# Editing a minibinder against an SRPBCC family protein

The binder covers a broad, largely hydrophobic surface of helices, strands and loops on its target, an SRPBCC family protein from unclassified Prevotella. It has 64 residues and makes contact mainly through two helices.

Target sequence: MARYKGNTVAIARPIETVYDRVSDLSGYQQYVDRLPDDIKAKIGDVVFEPDAIYIGTPMGKVALKMTEKNRPADVKFEAQGSPVPLSVKLQLEAPEAEKTLLTPVVEVEVPGMMLPFVGPKMQSAADQLSTLIGNLFGGALS

Starting binder: EEEEEEEEEEERRRRKLKIFEDFKKEFERDIERLEKEGGGEEAVIILKILYVLIVMILEVMALF

The predicted pose of the binder on its target:
């Protein structure tokens, strides 16, 4: 099991607020439903449930399913449709009442000979998730 | 016979990678379009998060 930690992002919000935003996915369906039809057709059907995302792609159907919840400290999503174990965990800490530190962690189990091809992409995903989730609470886009 | 099967498998892998690369390019263009049209900061961020998650899974799938 290879583990890739993204950069830790600081969010100026209480930890329970951050945790609930990232661990209840039912509210995100509206953003996909409002997309132009041609964009929706290209990303396939995307369905948000409170604890899962289901995605149709040209390469097959995939899903991320919430398998572990330890509110407010962490939440873990496991990929379905992947030929190997693959997961994303969001780790949260509250150094102060109005401050949350969030760290995405990507885990993948592939043969060691494949790690040079997979590792950089998993590390990049973890770092991009850190930035993007932070932006969701700040509203600014860089 | 064995050379023909190897050539067919290589062509299948190349087509699979082409499909994946085209999907990424089109998705990136769609994100750029939404940003330019003022689709809303949250909608764009969520679409980018979806892109990262989808691509993360597809990168693994493309190797198998």
């Amino acid at each position: 099991m290879a583990r890739y930690k993204g950069n830790t992002v600081a969010i100026a919000r209480p930890i329970e607020t951050v945790y609930d935003r990232v661990s209840d996915l039912s509210g995100y369906q509206q953003y996909v439903d409002r997309l132009p039809d041609d964009i929706k057709a290209k990303i396939g059907d995307v369905v948000f449930e409170p604890d899962a995302i289901y995605i149709g792609t040209p390469m097959g159907k995939v899903a991320l399913k919430m398998t572990e919840k330890n509110r407010p400290a962490d939440v873990k999503f496991e990929a379905q449709g992947s030929p190997v174990p693959l997961s994303v965990k969001l780790q949260l800490e509250a150094p102060e009442a109005e401050k949350t530190l969030l760290t995405p962690v990507v885990e993948v189990e592939v043969p060691g000979m494949m790690l040079p091809f997979v590792g950089p992409k998993m590390q990049s995903a973890a770092d991009q998730l850190s930035t993007l989730i932070g932006n969701l609470f700040g509203g600014a886009l860089s | 016979e064995e050379e023909e099967e190897e050539e067919e498998e290589e062509e299948r892998r190349r087509r699979k990678l082409k499909i994946f690369e085209d999907f990424k390019k089109e998705f990136e263009r769609d994100i750029e379009r939404l940003e330019k049209e003022g689709g809303g900061e949250e909608a764009v961020i969520i679409l980018k998060i979806l892109y990262v998650l989808i691509v993360m899974i597809l990168e693994v799938m493309a190797l198998f």

All structures and binding changes here come from a computer model's assessment of each variant, not from measurement. Each step edits the template, the best design so far. Target residues are labelled as such; all others belong to the binder.

## F to M at position 27, L to M at position 58

Problem: F27, in the first helix, touches target I43; L58, in the second, touches target T57 and M59. How do these edits rate for binding?

Solution: Beneficial, the model predicts, and both enter the template. The methionines keep those contacts and add target K42 and P58, respectively. Their flexibility may improve the fit, though neither edit is tested alone.

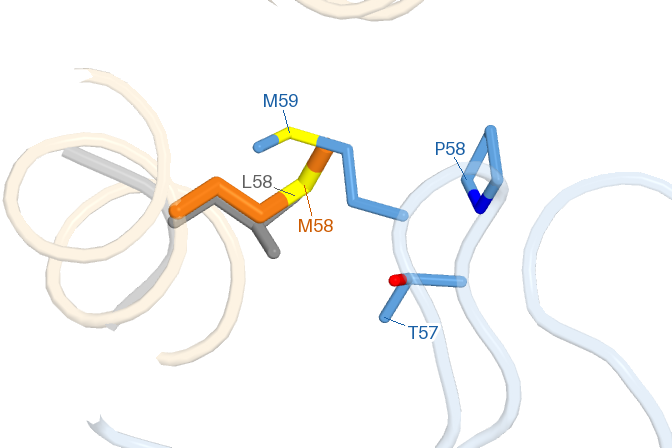
L to M at position 58 beside target T57, P58 and M59, with the old side chain gray, the new orange and the target blue. Each close-up shows one of several predicted models, with close polar atoms joined by dashes; the discussion ignores those that don't recur across predictions.

## K to V at position 48, I to Y at position 49, L to M at position 53

Problem: In the second helix, K48 meets target L132, I49 meets target L132 and L136, and L53 meets target L64 and L129. Does affinity improve?

Solution: No, predicted affinity is far poorer. Y49 loses target L136, and M53 trades target L129 for target I53. Tyrosine may be too bulky and polar here.

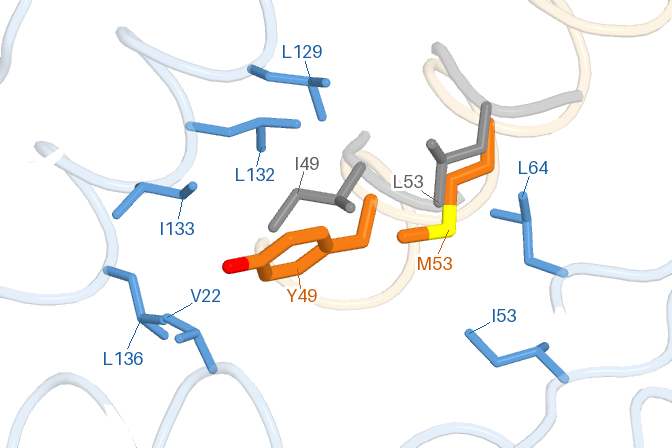
I to Y at position 49 and L to M at position 53, among target L64, L129, L132 and L136.

## E to K at position 26, L to A at position 47

Problem: E26 grazes target K42, while L47 rests against target L35 and I39. Would dropping this variant mean missing a better binder?

Solution: No, predicted binding declines. Neither new residue keeps a steady contact; alanine is probably too short to reach that hydrophobic patch.

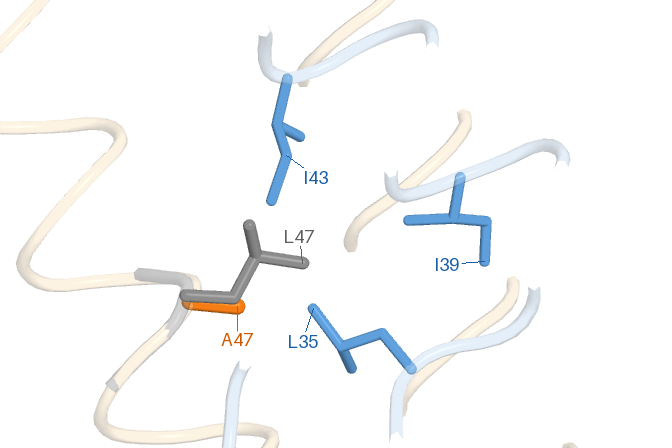
L to A at position 47, near target L35, I39 and I43.

## L to M at position 50, M to V at position 56, F to Y at position 64

Problem: L50 touches target F48 and I53; M56 nestles among target L86, V88, V106, M122 and A125; terminal F64 meets target P83, V84 and M114. Would you expect a looser hold?

Solution: Yes, the modelled hold loosens. M50 shifts toward target V32 and V46, V56 retains only target L86 and M122, and Y64 loses target M114. Valine plausibly underfills its pocket.

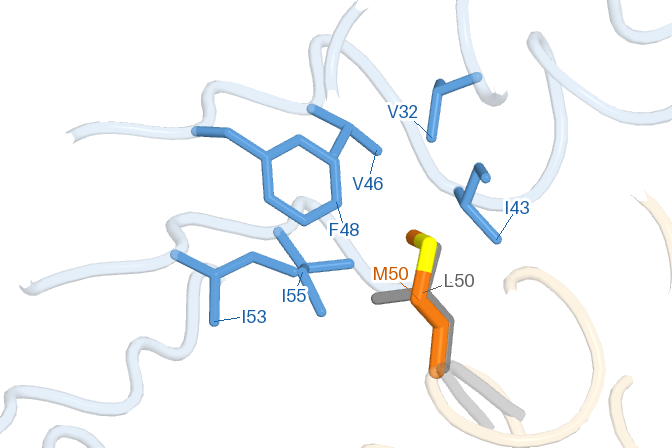
L to M at position 50, among target V32, V46, F48 and I53.

## L to N at position 34, E to P at position 42, I to Q at position 49

Problem: L34 touches target P36 and I39, E42 hydrogen-bonds to target Y31, and I49 contacts target L132 and L136. Are these edits enhancing, neutral or detrimental?

Solution: Severely detrimental, by prediction. The binder cannot be placed reliably, so its contacts are unknown. Losing two hydrophobic side chains and putting proline in a helix could both contribute.

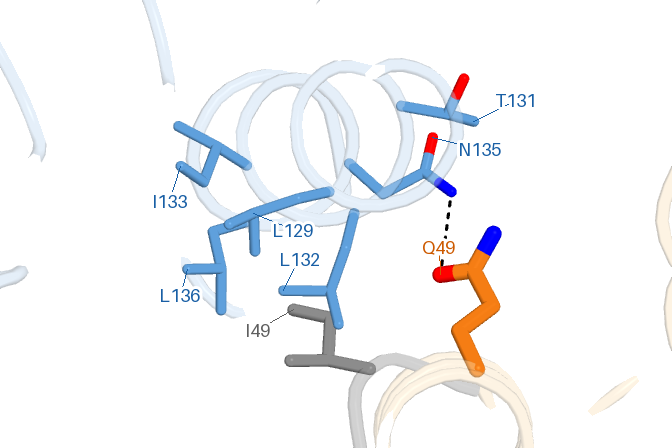
I to Q at position 49, with target L129, L132 and L136.

## L to F at position 53, M to Y at position 56

Problem: L53 lies against target L64 and L129, and M56 reaches target strand residues L86, V88 and V106. How do two aromatic replacements rate?

Solution: Very harmful to predicted binding. F53 keeps its partners, but Y56 leaves the strands and hydrogen-bonds to target S124 and Q128. The rigid ring apparently cannot follow methionine into the pocket.

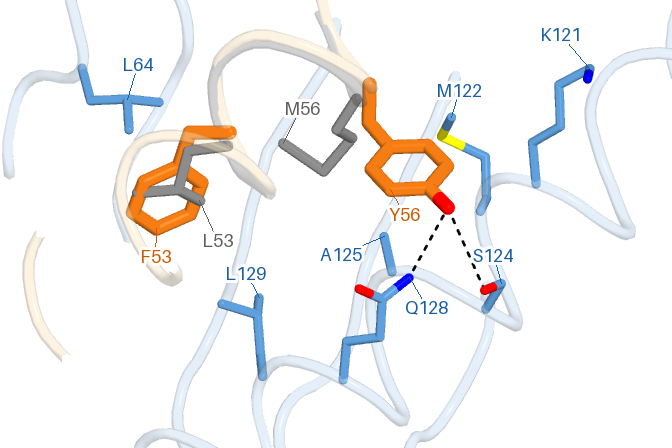
L to F at position 53 and M to Y at position 56, near target L64, S124, Q128 and L129.

## L to F at position 47, V to T at position 52

Problem: L47 contacts target L35 and I39; V52 contacts target A125, Q128 and L129. Does this pair beat the template?

Solution: No, computed affinity is about equal. F47 adds target I43 and T52 hydrogen-bonds to target Q128. Both seem to preserve the existing packing.

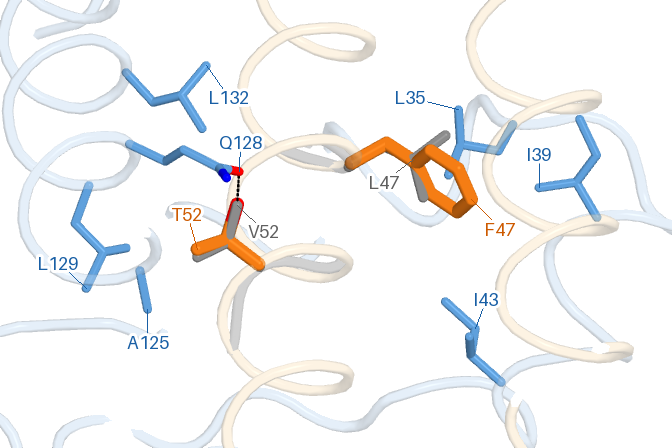
L to F at position 47 and V to T at position 52, with target L35, I43 and Q128.

## K to F at position 16, F to D at position 23

Problem: In the first helix, K16 touches target M59, and F23 lies against target K42, I43 and P58. Would skipping this step forfeit an improvement?

Solution: No, predicted binding falls sharply. F16 still meets target M59, but D23 only brushes target P58. Losing the aromatic packing is the likely cost, despite a new salt bridge from E26 to target K42.

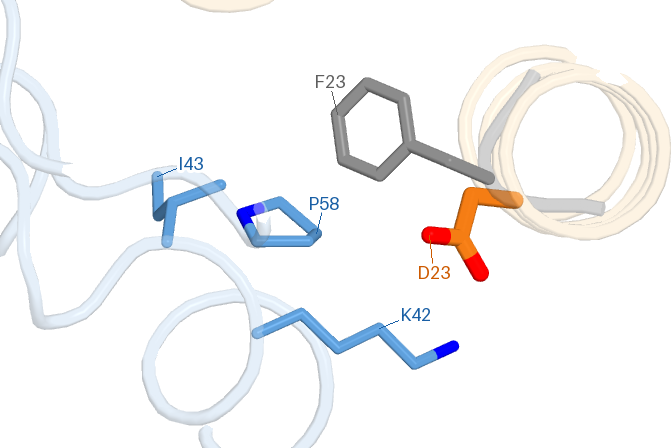
F to D at position 23, beside target K42, I43 and P58.

## E to M at position 42, E to D at position 59

Problem: E42 hydrogen-bonds to target Y31, and E59 forms a salt bridge with target K121. Should the hold loosen?

Solution: No, the predicted hold is essentially unchanged. Both residues still touch their partners without those polar bonds, suggesting that the bonds contribute little.

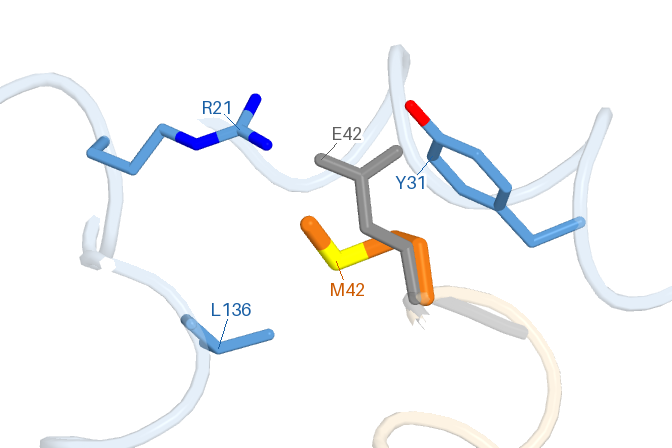
E to M at position 42, near target R21, Y31 and L136.

## E to R at position 26, I to Y at position 49

Problem: E26 skims target K42, while I49 sits against target L132 and L136. How would you classify the effect?

Solution: Strongly detrimental in the model. R26 contacts target K42, but Y49 exchanges both partners for target L129, and I46 loses target L136. This second large loss involving Y49 suggests that the ring fits poorly.

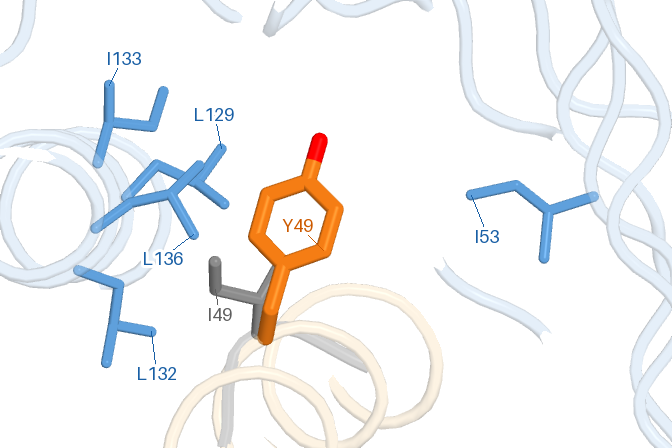
I to Y at position 49, among target L129, L132 and L136.

## L to P at position 34, A to G at position 43, L to V at position 63

Problem: L34 meets target P36 and I39, A43 meets target Y31, and L63 grazes target M114 and V118. How does this combination rate?

Solution: Harmful, the model predicts. P34 touches target L35 and I39, G43 hardly reaches target Y31, and V63 meets target M114. Proline and glycine may destabilize their helices.

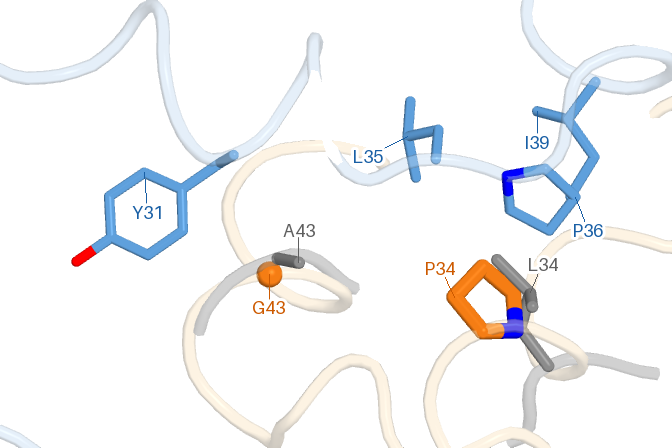
L to P at position 34 and A to G at position 43, near target Y31, L35 and I39.

## D to A at position 30, G to D at position 40, A to V at position 62

Problem: D30 touches target I39 and pairs with target K42, but lies near negatively charged target D38. Loop residue G40 has no steady contact, and A62 brushes target M59. Does affinity improve?

Solution: Yes, predicted affinity is better, and all three edits join the template. A30 keeps target I39, D40 forms a salt bridge with target R34, and V62 settles against target M59. Reduced repulsion, the new charge pair and fuller packing could each help.

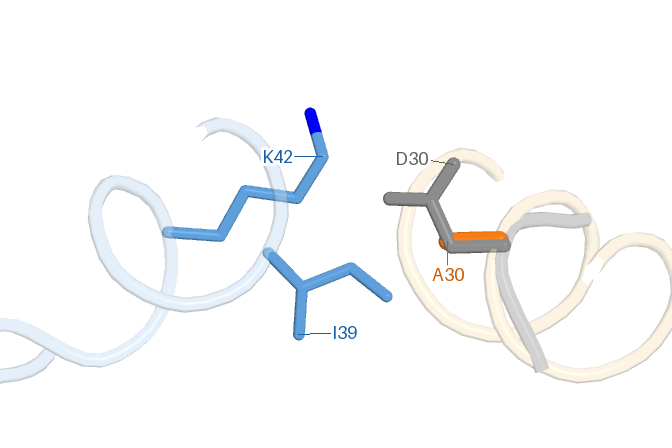
D to A at position 30, beside target I39 and K42.

## I to A at position 54, F to Y at position 64

Problem: I54 touches target I43, I55 and T57; F64 touches target P83, V84, V110 and M114. Would discarding this pair lose a better binder?

Solution: No, predicted binding is about the same. A54 retains only target I55, and Y64 loses target V110. New packing by I46 and L50 may compensate.

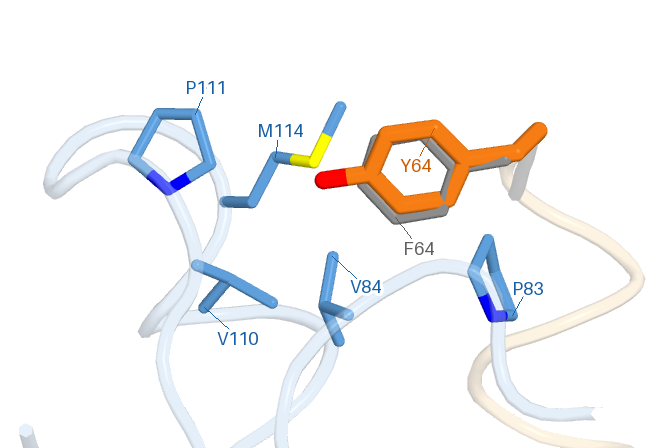
F to Y at position 64, near target P83, V84, V110 and M114.

## V to T at position 52, F to Y at position 64

Problem: V52 rests on target A125, Q128 and L129, and F64 on the patch around target P83. Would you expect a weaker grip?

Solution: No, the modelled grip stays level. T52 hydrogen-bonds to target Q128, while Y64 again loses target V110. Similar shapes probably preserve most packing.

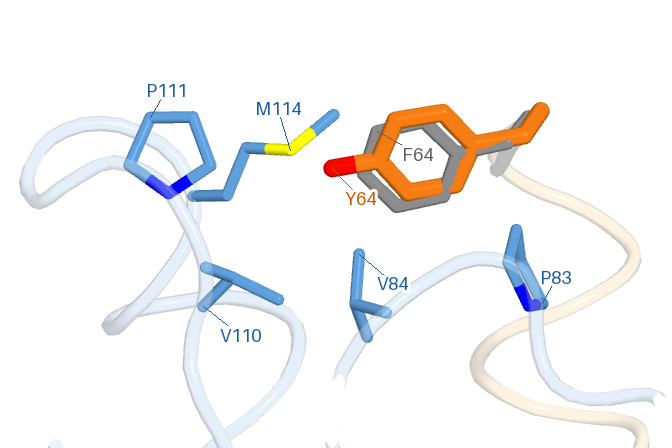
F to Y at position 64, with target P83, V84 and V110.

## E to K at position 41, V to T at position 52, F to Y at position 64

Problem: E41 has no lasting contact; V52 and F64 sit as before. Is this set enhancing, neutral or detrimental?

Solution: Neutral, by prediction. T52 bonds to target Q128 again, and Y64 keeps only target P83 and V84. K41 finds no steady partner, which may explain why reversing the charge matters little.

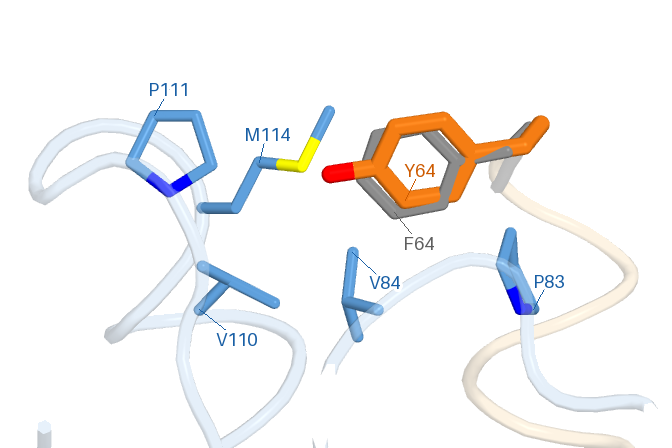
F to Y at position 64, beside target P83, V84 and M114.

## F to L at position 20, I to A at position 54, F to Y at position 64

Problem: F20 lacks a steady partner, I54 meets target I43, I55 and T57, and F64 covers the patch around target P83. How do these edits rate?

Solution: Neutral, the model suggests. L20 skims target M59, A54 keeps only target I55, and Y64 loses target V110. I46 and L50 again gain contacts, perhaps offsetting the losses.

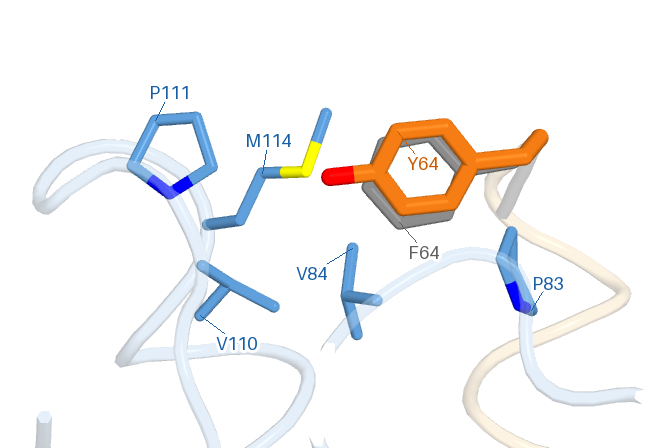
F to Y at position 64, among target P83, V110 and M114.

## E to K at position 26, A to S at position 43, M to R at position 61

Problem: E26 now forms a salt bridge with target K42, A43 touches target Y31, and M61 touches target M59 and V62. Is affinity higher than the template's?

Solution: No, predicted affinity is similar. K26 loses the bridge, while S43 hydrogen-bonds to the backbone of target Y31, and R61 to that of target M59 and G81. Gains and losses may cancel.

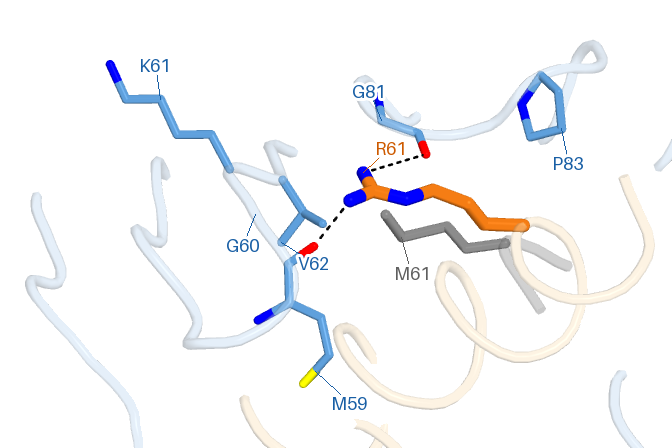
M to R at position 61, near target M59, G81 and P83.

## M to F at position 27, R to K at position 33, V to T at position 60

Problem: M27 touches target K42 and I43, R33 pairs with target D38, and V60 meets target P83 and V84. Would omitting this variant sacrifice a gain?

Solution: No, it is predicted to bind about as well. F27 keeps target I43, K33 keeps the salt bridge, and T60 hydrogen-bonds to target S82. The replacements seem similar enough to fill the same roles.

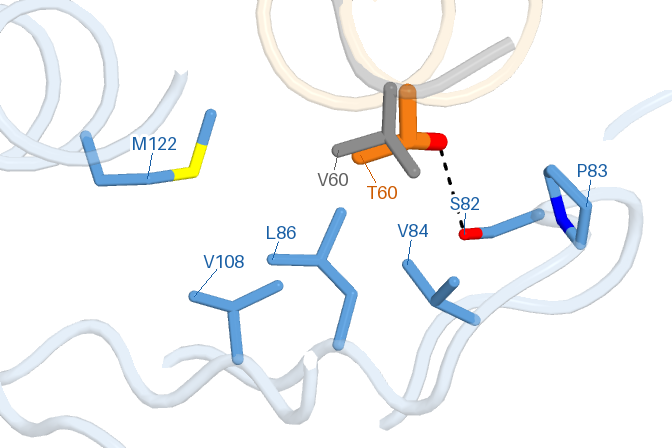
V to T at position 60, beside target S82, P83 and V84.

## The resulting design and what the target wants

The best design carries M27, A30, D40, M58 and V62, and is predicted to bind better than the starting binder.

Final sequence: EEEEEEEEEEERRRRKLKIFEDFKKEMERAIERLEKEGGDEEAVIILKILYVLIVMIMEVMVLF

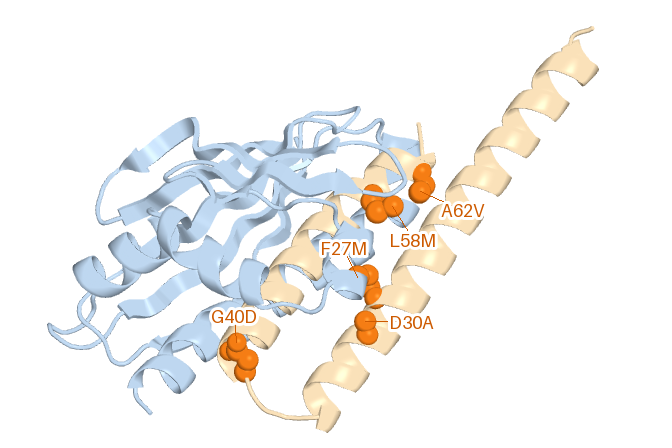
The final complex, with the target pale blue, the binder pale orange and side chains that differ from the start as orange spheres.

The predictions favor a hydrophobic second helix, with leucine or phenylalanine at 47, isoleucine at 49, leucines at 50 and 53, and a long, flexible methionine at 56. They also favor aromatic F23 on the first helix. Around this core, the better designs combine methionines at 27 and 58, then add a small neutral residue at 30, an acid at 40 and valine at 62. Because edits came in groups, these individual roles are inferences.

Positions 52, 54, 60, 61 and 64 tolerate the replacements tried, though added hydrogen bonds bring no predicted gain. The predictions argue against tyrosine or glutamine at 49, valine or tyrosine at 56, alanine at 47, aspartate at 23, and proline or glycine within the helices.